# Shaping an antibody Fv against a cyclic nucleotide-binding domain

The target, a cyclic nucleotide-binding domain-containing protein from Betaproteobacteria: MVCYRAPAGAAIIREGEEGDFMVIVLDGLCEIVRRDAGGQPRRLALAGPGKTLGEMSMIDGEPRFASCIAREDTLLAVLDRASLTRIIAEDPPLGIKILMELVLLLSQRLRTASGKLVQHLDGGADAT

The starting antibody Fv, heavy and light variable domains: VH: EVQLVQSGAEVKKPGASVKVSCKASGFTIADFLIHWVRQRPGQGLEWIGWINQDVGEAMFDPKFQGKARITVDASISTAYLELSRLRSDDTAVYYCSRANFRYWGQGTLVTVSS VL: AVVMTQTPLSLPVTLGQPASISCKSSQSVQFDGGYIDFNWFQQRPGQSPKRLIYLISKRASGVPDRFSGSGSGTDFTLKISRVEAEDLGVYYCWQASEESETFGQGTKLEIK

Modelled complex:
């Protein structure tokens, strides 16, 4: 796992690109942006310390769902798929631990997204 | 040293268009988010939108959607704000700024009058 | 749309005395996980705005420690512990939201 510093305004992850890494925000603030059907960017969320980004593409190989842009100078921890694969092969107990944390993260994200969807359908409010 | 230097004052008639430039030095403009903000006479600050060239398209406040365009020409390190169908209440000082508003241009006065 | 309401709009102060400016948002600006992008700006007469406080309470580089920011949810405050002559100008709050970035209407600091 490697640390990386993104200056304010820099794009860390670009929507539609291939990518085999995820990041964890250690310090700073990012915004998450995705183009709508008309091609216009829309801010989906903010991400601060403790937030993970890009794990879906690292896991499933699909193009990046959204862009991640630093709002402030941001310190990140980077984990790529090759490094995770090597950990699983060379230290299976650690690899299992990391995979369990990712499963817990994705479970929490699914609960949050499902709750926001129900709120959106019920009240008509936009939820992210 | 980071600097944003804007084009000079403009006088326009209602219905015209204007294009304000913001030349960056000390950083690669395409790598950063650039904001545009206006200030009408005697009034406060209004956010217009931003662009990051790596993301591609600009994002706008809803009241400027369809009225404003924001572009970057990285080859000359310059961002642009273009306003169409000008009205007298578009008279304002227009500022560019780099995220997150740490650096500001000096402002460009656009006057719209008959 | 989020509206940022500042109070007071005009604040007469005596040099050396404290000052406090309130900013209230019309709805929560807190994102998932408690993240808020909220700034305070100072604009001296005839100048471009200058960022004073970012991320609610962090002082920007070169900003004196007599300036402090606080707040949560919808209520935010800028405090000046002792007003100095160079503090004359207009103060704006600002926040990011899903659709826009919004400034408050401004508070003019007037020194007697």
């Amino acid at each position: 796992m490697v640390c990386y510093r993104a200056p304010a305004g820099a794009a860390i992850i670009r929507e539609g690109e291939e990518g085999d890494f995820m990041v964890i925000v250690l310090d700073g603030l990012c915004e998450i942006v995705r183009r709508d059907a008309g091609g216009q960017p829309r801010r989906l969320a903010l991400a601060g310390p403790g937030k993970t980004l890009g794990e879906m593409s690292m896991i499933d190989g699909e193009p990046r769902f959204a862009s991640c842009i630093a709002r402030e100078d941001t310190l990140l921890a980077v984990l790529d798929r090759a490094s995770l694969t090597r950990i699983i092969a060379e230290d299976p107990p650690l690899g299992i631990k990391i995979l369990m944390e990712l499963v817990l993260l994705l479970s929490q994200r699914l609960r949050t997204a499902s709750g926001k969807l129900v709120q959106h359908l019920d009240g008509g409010a936009d939820a992210t | 040293e980071v600097q944003l230097v804007q084009s000079g004052a403009e006088v326009k008639k209602p219905g015209a268009s204007v294009k304000v430039s913001c030349k960056a030095s000390g950083f690669t403009i395409a790598d950063f988010l650039i904001h545009w903000v206006r200030q009408r006479p005697g009034q406060g600050l209004e956010w217009i939108g931003w662009i990051n060239q790596d993301v591609g398209e600009a994002m706008f406040d809803p009241k400027f959607q369809g009225k404003a365009r924001i572009t970057v020409d990285a080859s000359i390190s310059t961002a642009y704000l273009e306003l169409s169908r000008l009205r007298s209440d578009d008279t304002a000082v227009y500022y560019c700024s780099r995220a997150n508003f740490r650096y500001w241009g000096q402002g460009t006065l656009v006057t719209v009058s008959s | 749309a989020v509206v940022m309401t500042q109070t007071p709009l005009s604040l007469p102060v005596t040099l050396g005395q404290p000052a406090s400016i309130s900013c209230k948002s019309s709805q929560s600006v807190q994102f998932d996980g408690g993240y808020i992008d909220f700034n305070w700006f100072q604009q001296r007469p005839g100048q471009s705005p200058k960022r004073l406080i970012y991320l609610i309470s962090k002082r920007a580089s070169g900003v004196p420690d007599r300036f402090s920011g606080s707040g949560s949810g919808t209520d935010f405050t800028l405090k000046i512990s002792r007003v100095e002559a160079e503090d004359l100008g207009v103060y704006y709050c600002w926040q990011a939201s899903e659709e826009s970035e919004t400034f408050g209407q401004g508070t003019k600091l007037e020194i007697k």

The site lies mostly on the target's strands and loops, mixing small and hydrophobic residues with charged ones. Numbering is sequential along each chain, not by an antibody convention. Binder residues are labelled heavy or light; the rest belong to the target. Every structure and binding outcome here is a computed prediction, with no measurement behind it.

## Around the heavy and light loops

With light S100->E in CDR-L3, the binder was predicted to underperform the starting design. The substitution replaced a small hydroxyl side chain with a longer acid. Neither version had a reliable modelled pose, so contacts could not explain the difference.

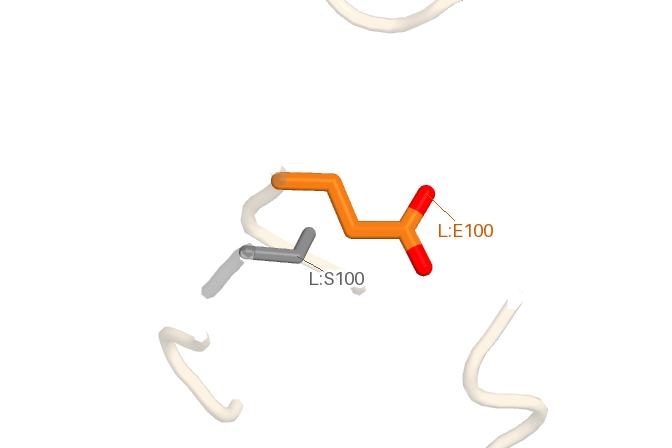
Light S100->E, with no target residue near enough to draw; close-ups show old side chains in gray, new ones in orange and target residues in blue. Dashes in these pictures mark polar contacts in a single prediction; the text counts only contacts that most of the models share.

With heavy E57->D in CDR-H2, light Y54->E in the framework and light L55->I in CDR-L2, the modelled binder held the target less tightly. This design shortened one acid, added another in place of a ring and moved a branch point. The pose stayed uncertain, and no single substitution could be blamed.

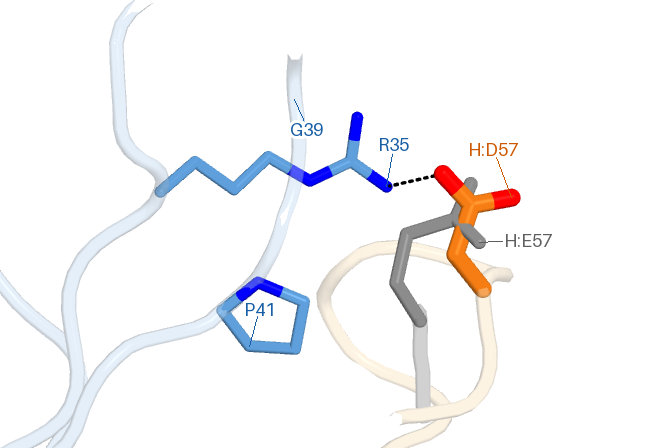
Heavy E57->D, shown with target R35, G39 and P41.

In CDR-H2, the heavy N52->D change decreased predicted affinity. Aspartate kept asparagine's shape while adding a negative charge, which may have been unwelcome, though there was no dependable pose to check.

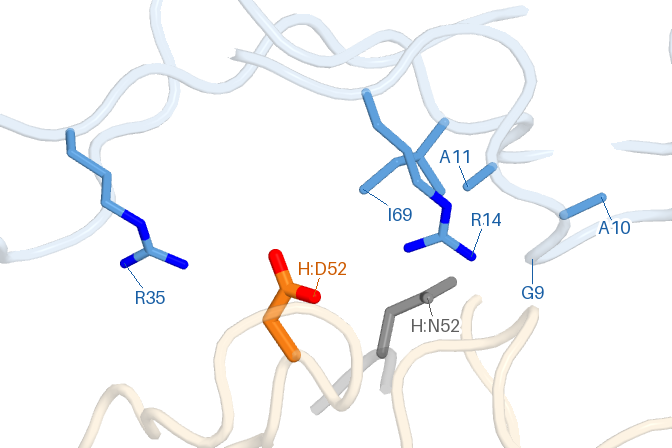
Heavy N52->D, shown with target G9, A10, A11, R14, R35 and I69.

When heavy N52->Y, heavy E57->P and light Y54->H went in together, computed affinity fell. CDR-H2 received a bulky ring and a backbone-restricting proline, and the light framework a smaller ring. Their effects could not be separated, and the pose remained unresolved.

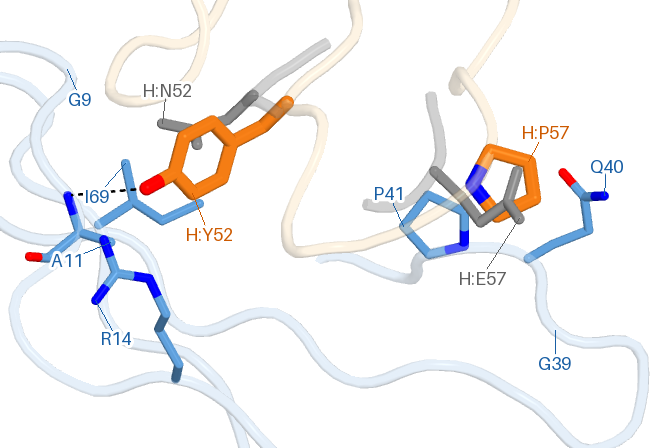
Heavy N52->Y and E57->P, shown with target G9, A11, R14, P41 and I69.

With heavy L33->I in CDR-H1, the binder was expected to trail the starting design. Isoleucine is similarly hydrophobic but branches closer to the backbone. No trustworthy contacts showed whether that was the cause.

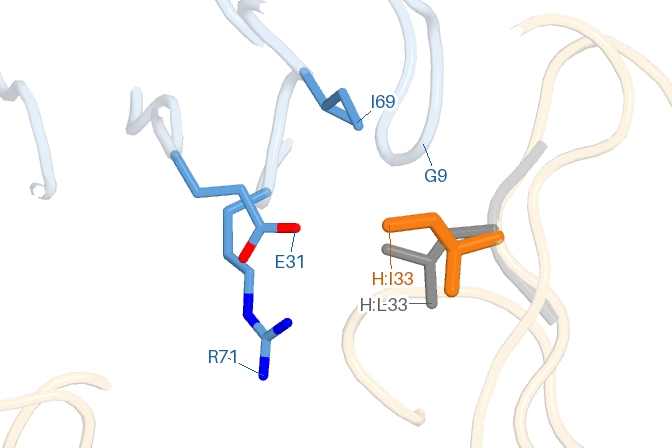
Heavy L33->I, shown with target G9, E31, I69 and R71.

With light S97->I in CDR-L3, predicted binding was weaker. A small polar residue became a branched, greasy one, and again the model offered no firm pose to interpret.

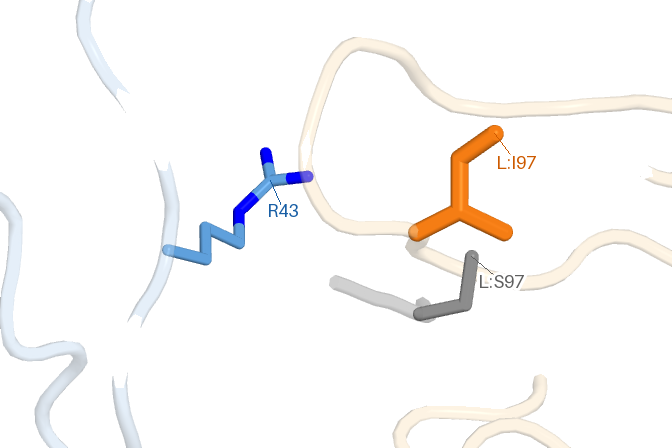
Light S97->I, shown with target R43.

The heavy D31->P change in CDR-H1 left computed affinity about the same. Losing a charge and stiffening the loop did not settle the pose. The starting sequence remained the best design so far.

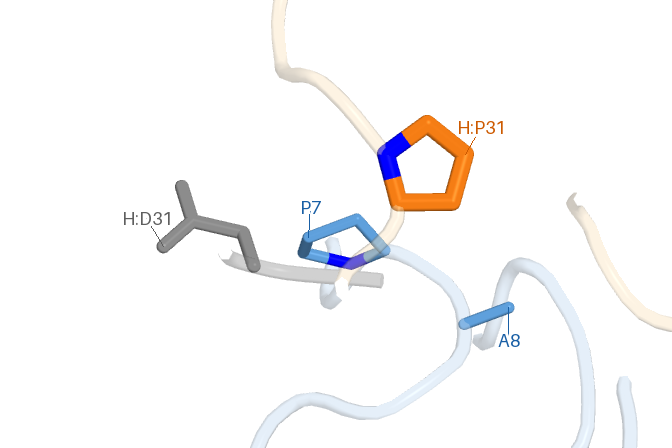
Heavy D31->P, shown with target P7 and A8, the old binder laid onto the new pose.

## Heavy CDR-H2 and the CDR3 loops

When heavy N52->L went into CDR-H2, predicted affinity rose, making this the best design so far. A credible pose emerged, with the leucine resting against target A11 and I69. That nonpolar pair plausibly preferred a medium-sized hydrocarbon to asparagine's amide or aspartate's charge. Tyrosine may have been too bulky, but it was never tried alone.

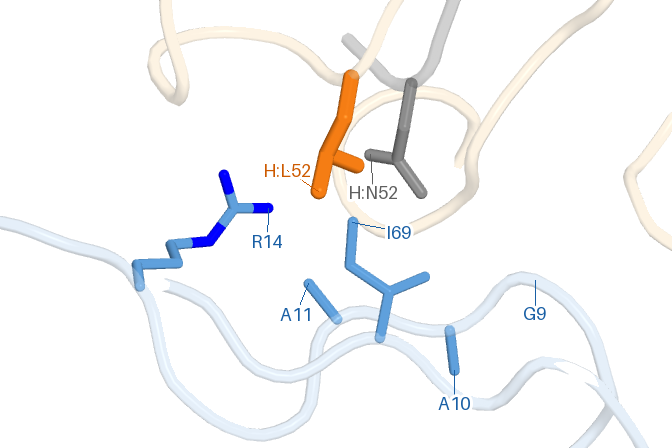
Heavy N52->L, shown with target G9, A10, A11, R14 and I69.

With heavy A99->V in CDR-H3, the modelled binder fell far short of the best design so far. The alanine had just grazed target A8 and G9; with valine, the pose became unreliable. There was probably too little room beside that loop for two more methyl groups.

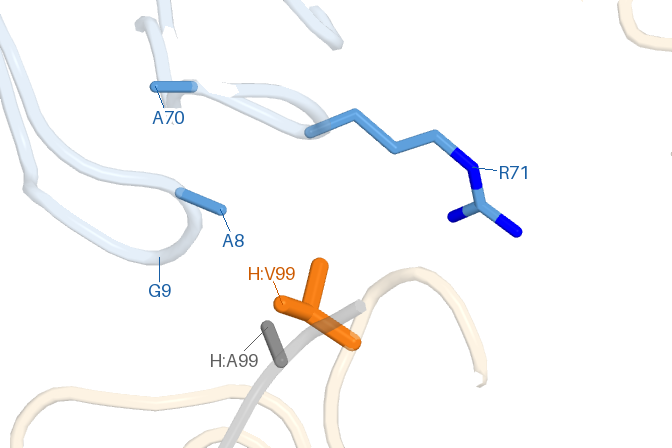
Heavy A99->V, shown with target A8, G9, A70 and R71.

With light E99->Q in CDR-L3, the binder was predicted to bind about as tightly. Neither side chain touched the target consistently, which may be why removing the charge mattered little. The glutamate stayed.

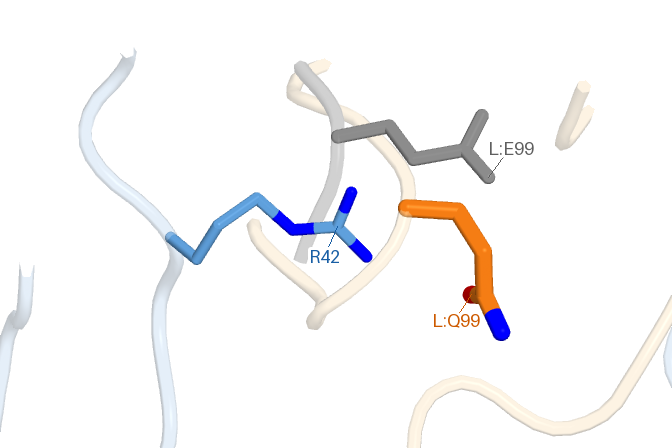
Light E99->Q, shown with target R42.

Together, heavy F32->L in CDR-H1, heavy R98->M in CDR-H3 and light E101->Q in CDR-L3 decreased predicted affinity. Heavy F32 had covered target P7 through A10, heavy R98 had brushed P7 and A8, and light E101 had formed salt bridges with R43 and R71. Afterwards, no clear pose remained. The lost ring and the neutralized acid were both plausible causes, but this design could not distinguish them.

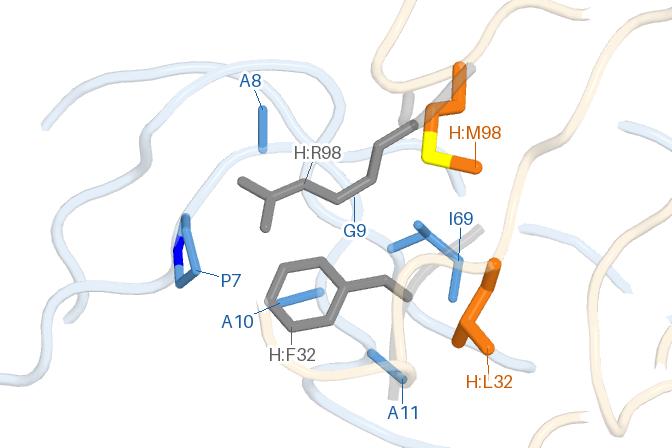
Heavy F32->L and R98->M, shown with target P7, A8, G9, A10, A11 and I69.

When light E101->F went in alone, computed affinity fell sharply. The glutamate had lain against target R43 and paired with both R43 and R71, whereas phenylalanine left the pose uncertain. Neither replacement tried here carried a charge, and both designs suffered, suggesting that these arginines needed an acidic partner.

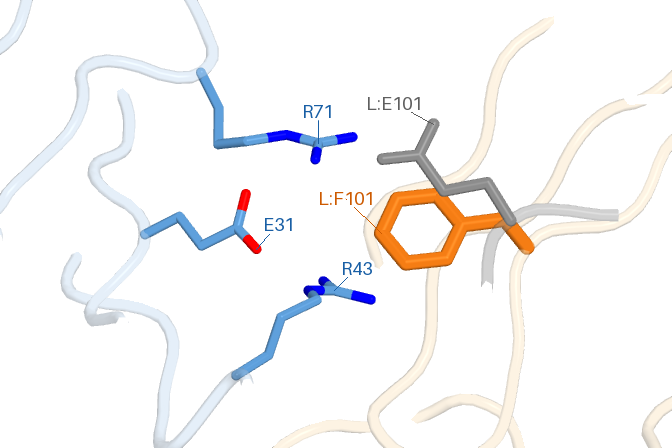
Light E101->F, shown with target E31, R43 and R71.

## Beside target R71, R43 and A8

With light D37->Y in CDR-L1, the binder was predicted to outbind the best design so far by a wide margin, and it took that place. The aspartate had made a salt bridge with target R71. Tyrosine instead packed against L29, R71 and E72, hydrogen bonding to E72 and the backbone of R71. Its ring and hydroxyl seemed to suit this mixed surface better than a short acid beside the acidic E72.

The heavy chain adjusted too. Heavy H35 gained a hydrogen bond to R71, heavy A99 settled against A8, and heavy D54 took over a salt bridge with R14 from heavy D31. Backbone hydrogen bonds from heavy A30 to R14 and heavy D31 to A11 disappeared.

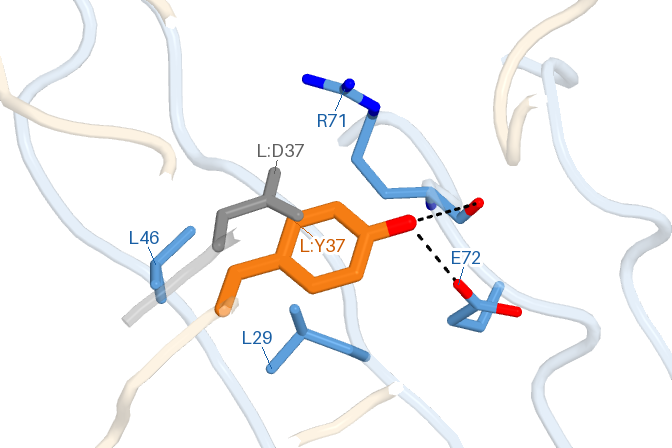
Light D37->Y, shown with target L29, L46, R71 and E72.

With light E98->Q in CDR-L3, modelled binding was less tight, so the substitution was dropped. Both residues only skimmed target R43, although light Y35 lost its packing against K51. A weaker attraction to the arginine was possible, but the local contacts did not explain the result.

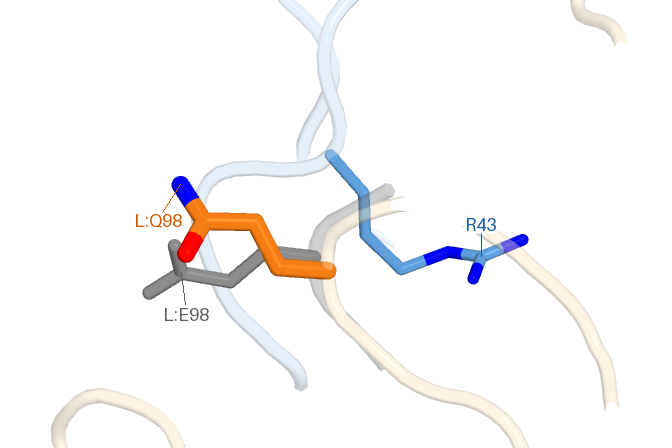
Light E98->Q, shown with target R43.

The heavy R98->F change in CDR-H3 lowered expected affinity and was also discarded. Arginine had lightly touched target A8, while phenylalanine found no lasting contact. Heavy F32 shifted from A8 to A10 and heavy N100 gained packing on R71, but heavy H35 lost its hydrogen bond to R71 and heavy W50 lost V33. The arginine may have helped position its neighbours, which would also fit the setback in the design containing methionine here.

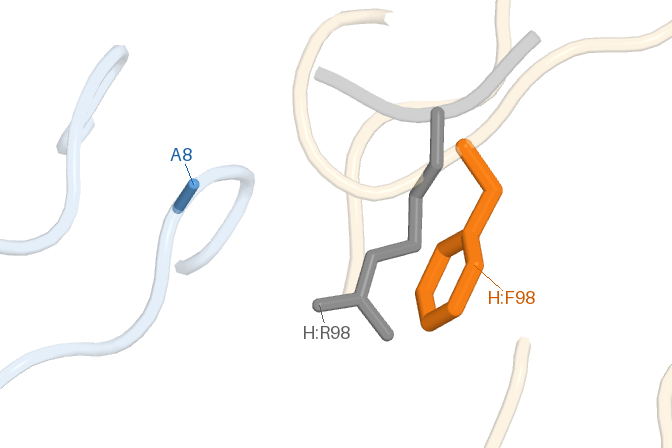
Heavy R98->F, shown with target A8.

## The strands from target V33 to L46

When heavy E57->L in CDR-H2, light Q30->V in CDR-L1 and light A96->L in CDR-L3 went in together, predicted affinity rose, and all three were carried forward. Heavy E57 had packed on target R35 and P41, with a salt bridge to R35; leucine lay against V33 and R35 instead. Light A96 had scarcely reached R43, whereas leucine packed on both R43 and L46. Light position 30 made no stable contact either way.

Nearby, heavy G56 gained a backbone hydrogen bond to R35 and heavy M59 reached V33. Light F31 lost R43 and L44, and light D32 lost its salt bridge with K116. Better hydrophobic coverage of the strands may have outweighed those losses, though no substitution could be credited individually.

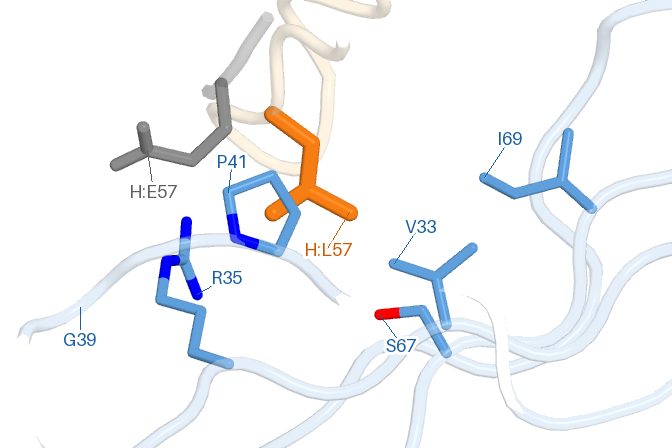
Heavy E57->L, shown with target V33, R35, G39, P41, S67 and I69.

With light D32->S in CDR-L1, the binder was predicted to roughly match the best design so far. The aspartate had made only glancing contact with target L46, K51, T112 and K116. Serine packed on A45, hydrogen bonded to the backbone of L44 and formed a backbone-to-backbone bond with L46. Light F31 and light E101 gained packing on R43, and light Y35 on L29, while heavy L52 lost A11. The rearrangement brought no clear net benefit, and the aspartate was kept.

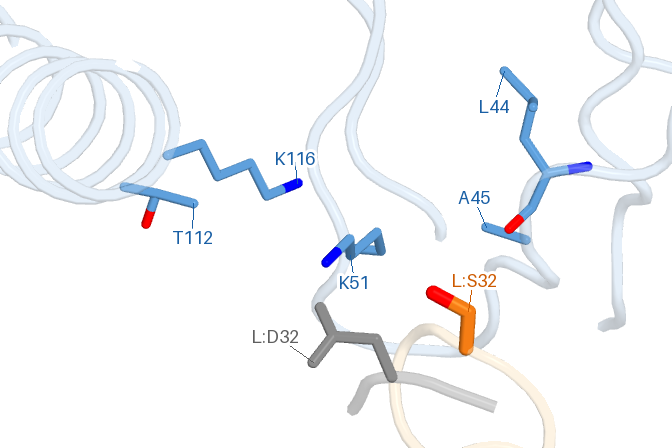
Light D32->S, shown with target L44, A45, K51, T112 and K116.

## What this target wants

The best design overall carried heavy N52->L and E57->L with light Q30->V, D37->Y and A96->L. It had a confidently modelled interface and far better predicted binding than the start.

Its sequence: VH: EVQLVQSGAEVKKPGASVKVSCKASGFTIADFLIHWVRQRPGQGLEWIGWILQDVGLAMFDPKFQGKARITVDASISTAYLELSRLRSDDTAVYYCSRANFRYWGQGTLVTVSS VL: AVVMTQTPLSLPVTLGQPASISCKSSQSVVFDGGYIYFNWFQQRPGQSPKRLIYLISKRASGVPDRFSGSGSGTDFTLKISRVEAEDLGVYYCWQLSEESETFGQGTKLEIK

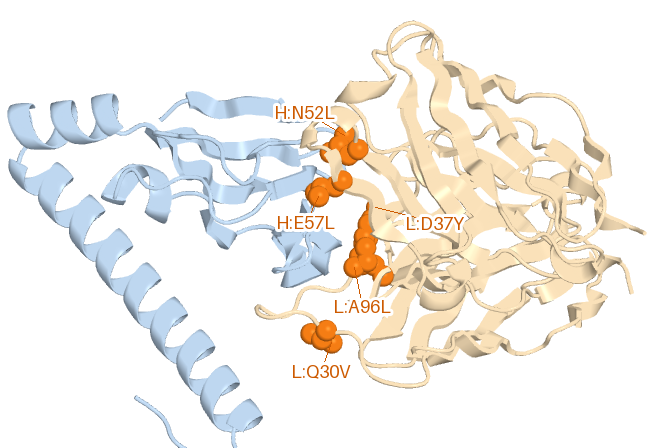
The whole final complex, with the target pale blue, the binder pale orange and side chains that differ from the start as orange spheres.

The predictions most clearly favored a medium aliphatic residue at heavy 52 against target A11 and I69, and a tyrosine at light 37 that could both pack and hydrogen bond around L29, R71 and E72. They also favored an acid at light 101 between R43 and R71, and a small side chain at heavy 99 beside A8. Leucines at heavy 57 and light 96 suited the strands, though they were supported only as part of a combination.

Around those positions, the model placed aromatic side chains on broad patches: heavy F32 on target P7 through G9, heavy W50 on E31, V33 and I69, and light Y35 along L46 through K51. Further salt bridges joined heavy D54 to R14, light R51 to E72 and light K58 to D27.

The predictions argued against crowding heavy 99, placing an acid at heavy 52, or removing the charge at light 101. They also favored keeping heavy R98 and light E98, despite their faint contacts. Salt bridges were not equally valuable: the modelled binder improved greatly when light 37 traded one for packing and hydrogen bonds, and worsened greatly when light 101 gave up its own for a plain aromatic ring.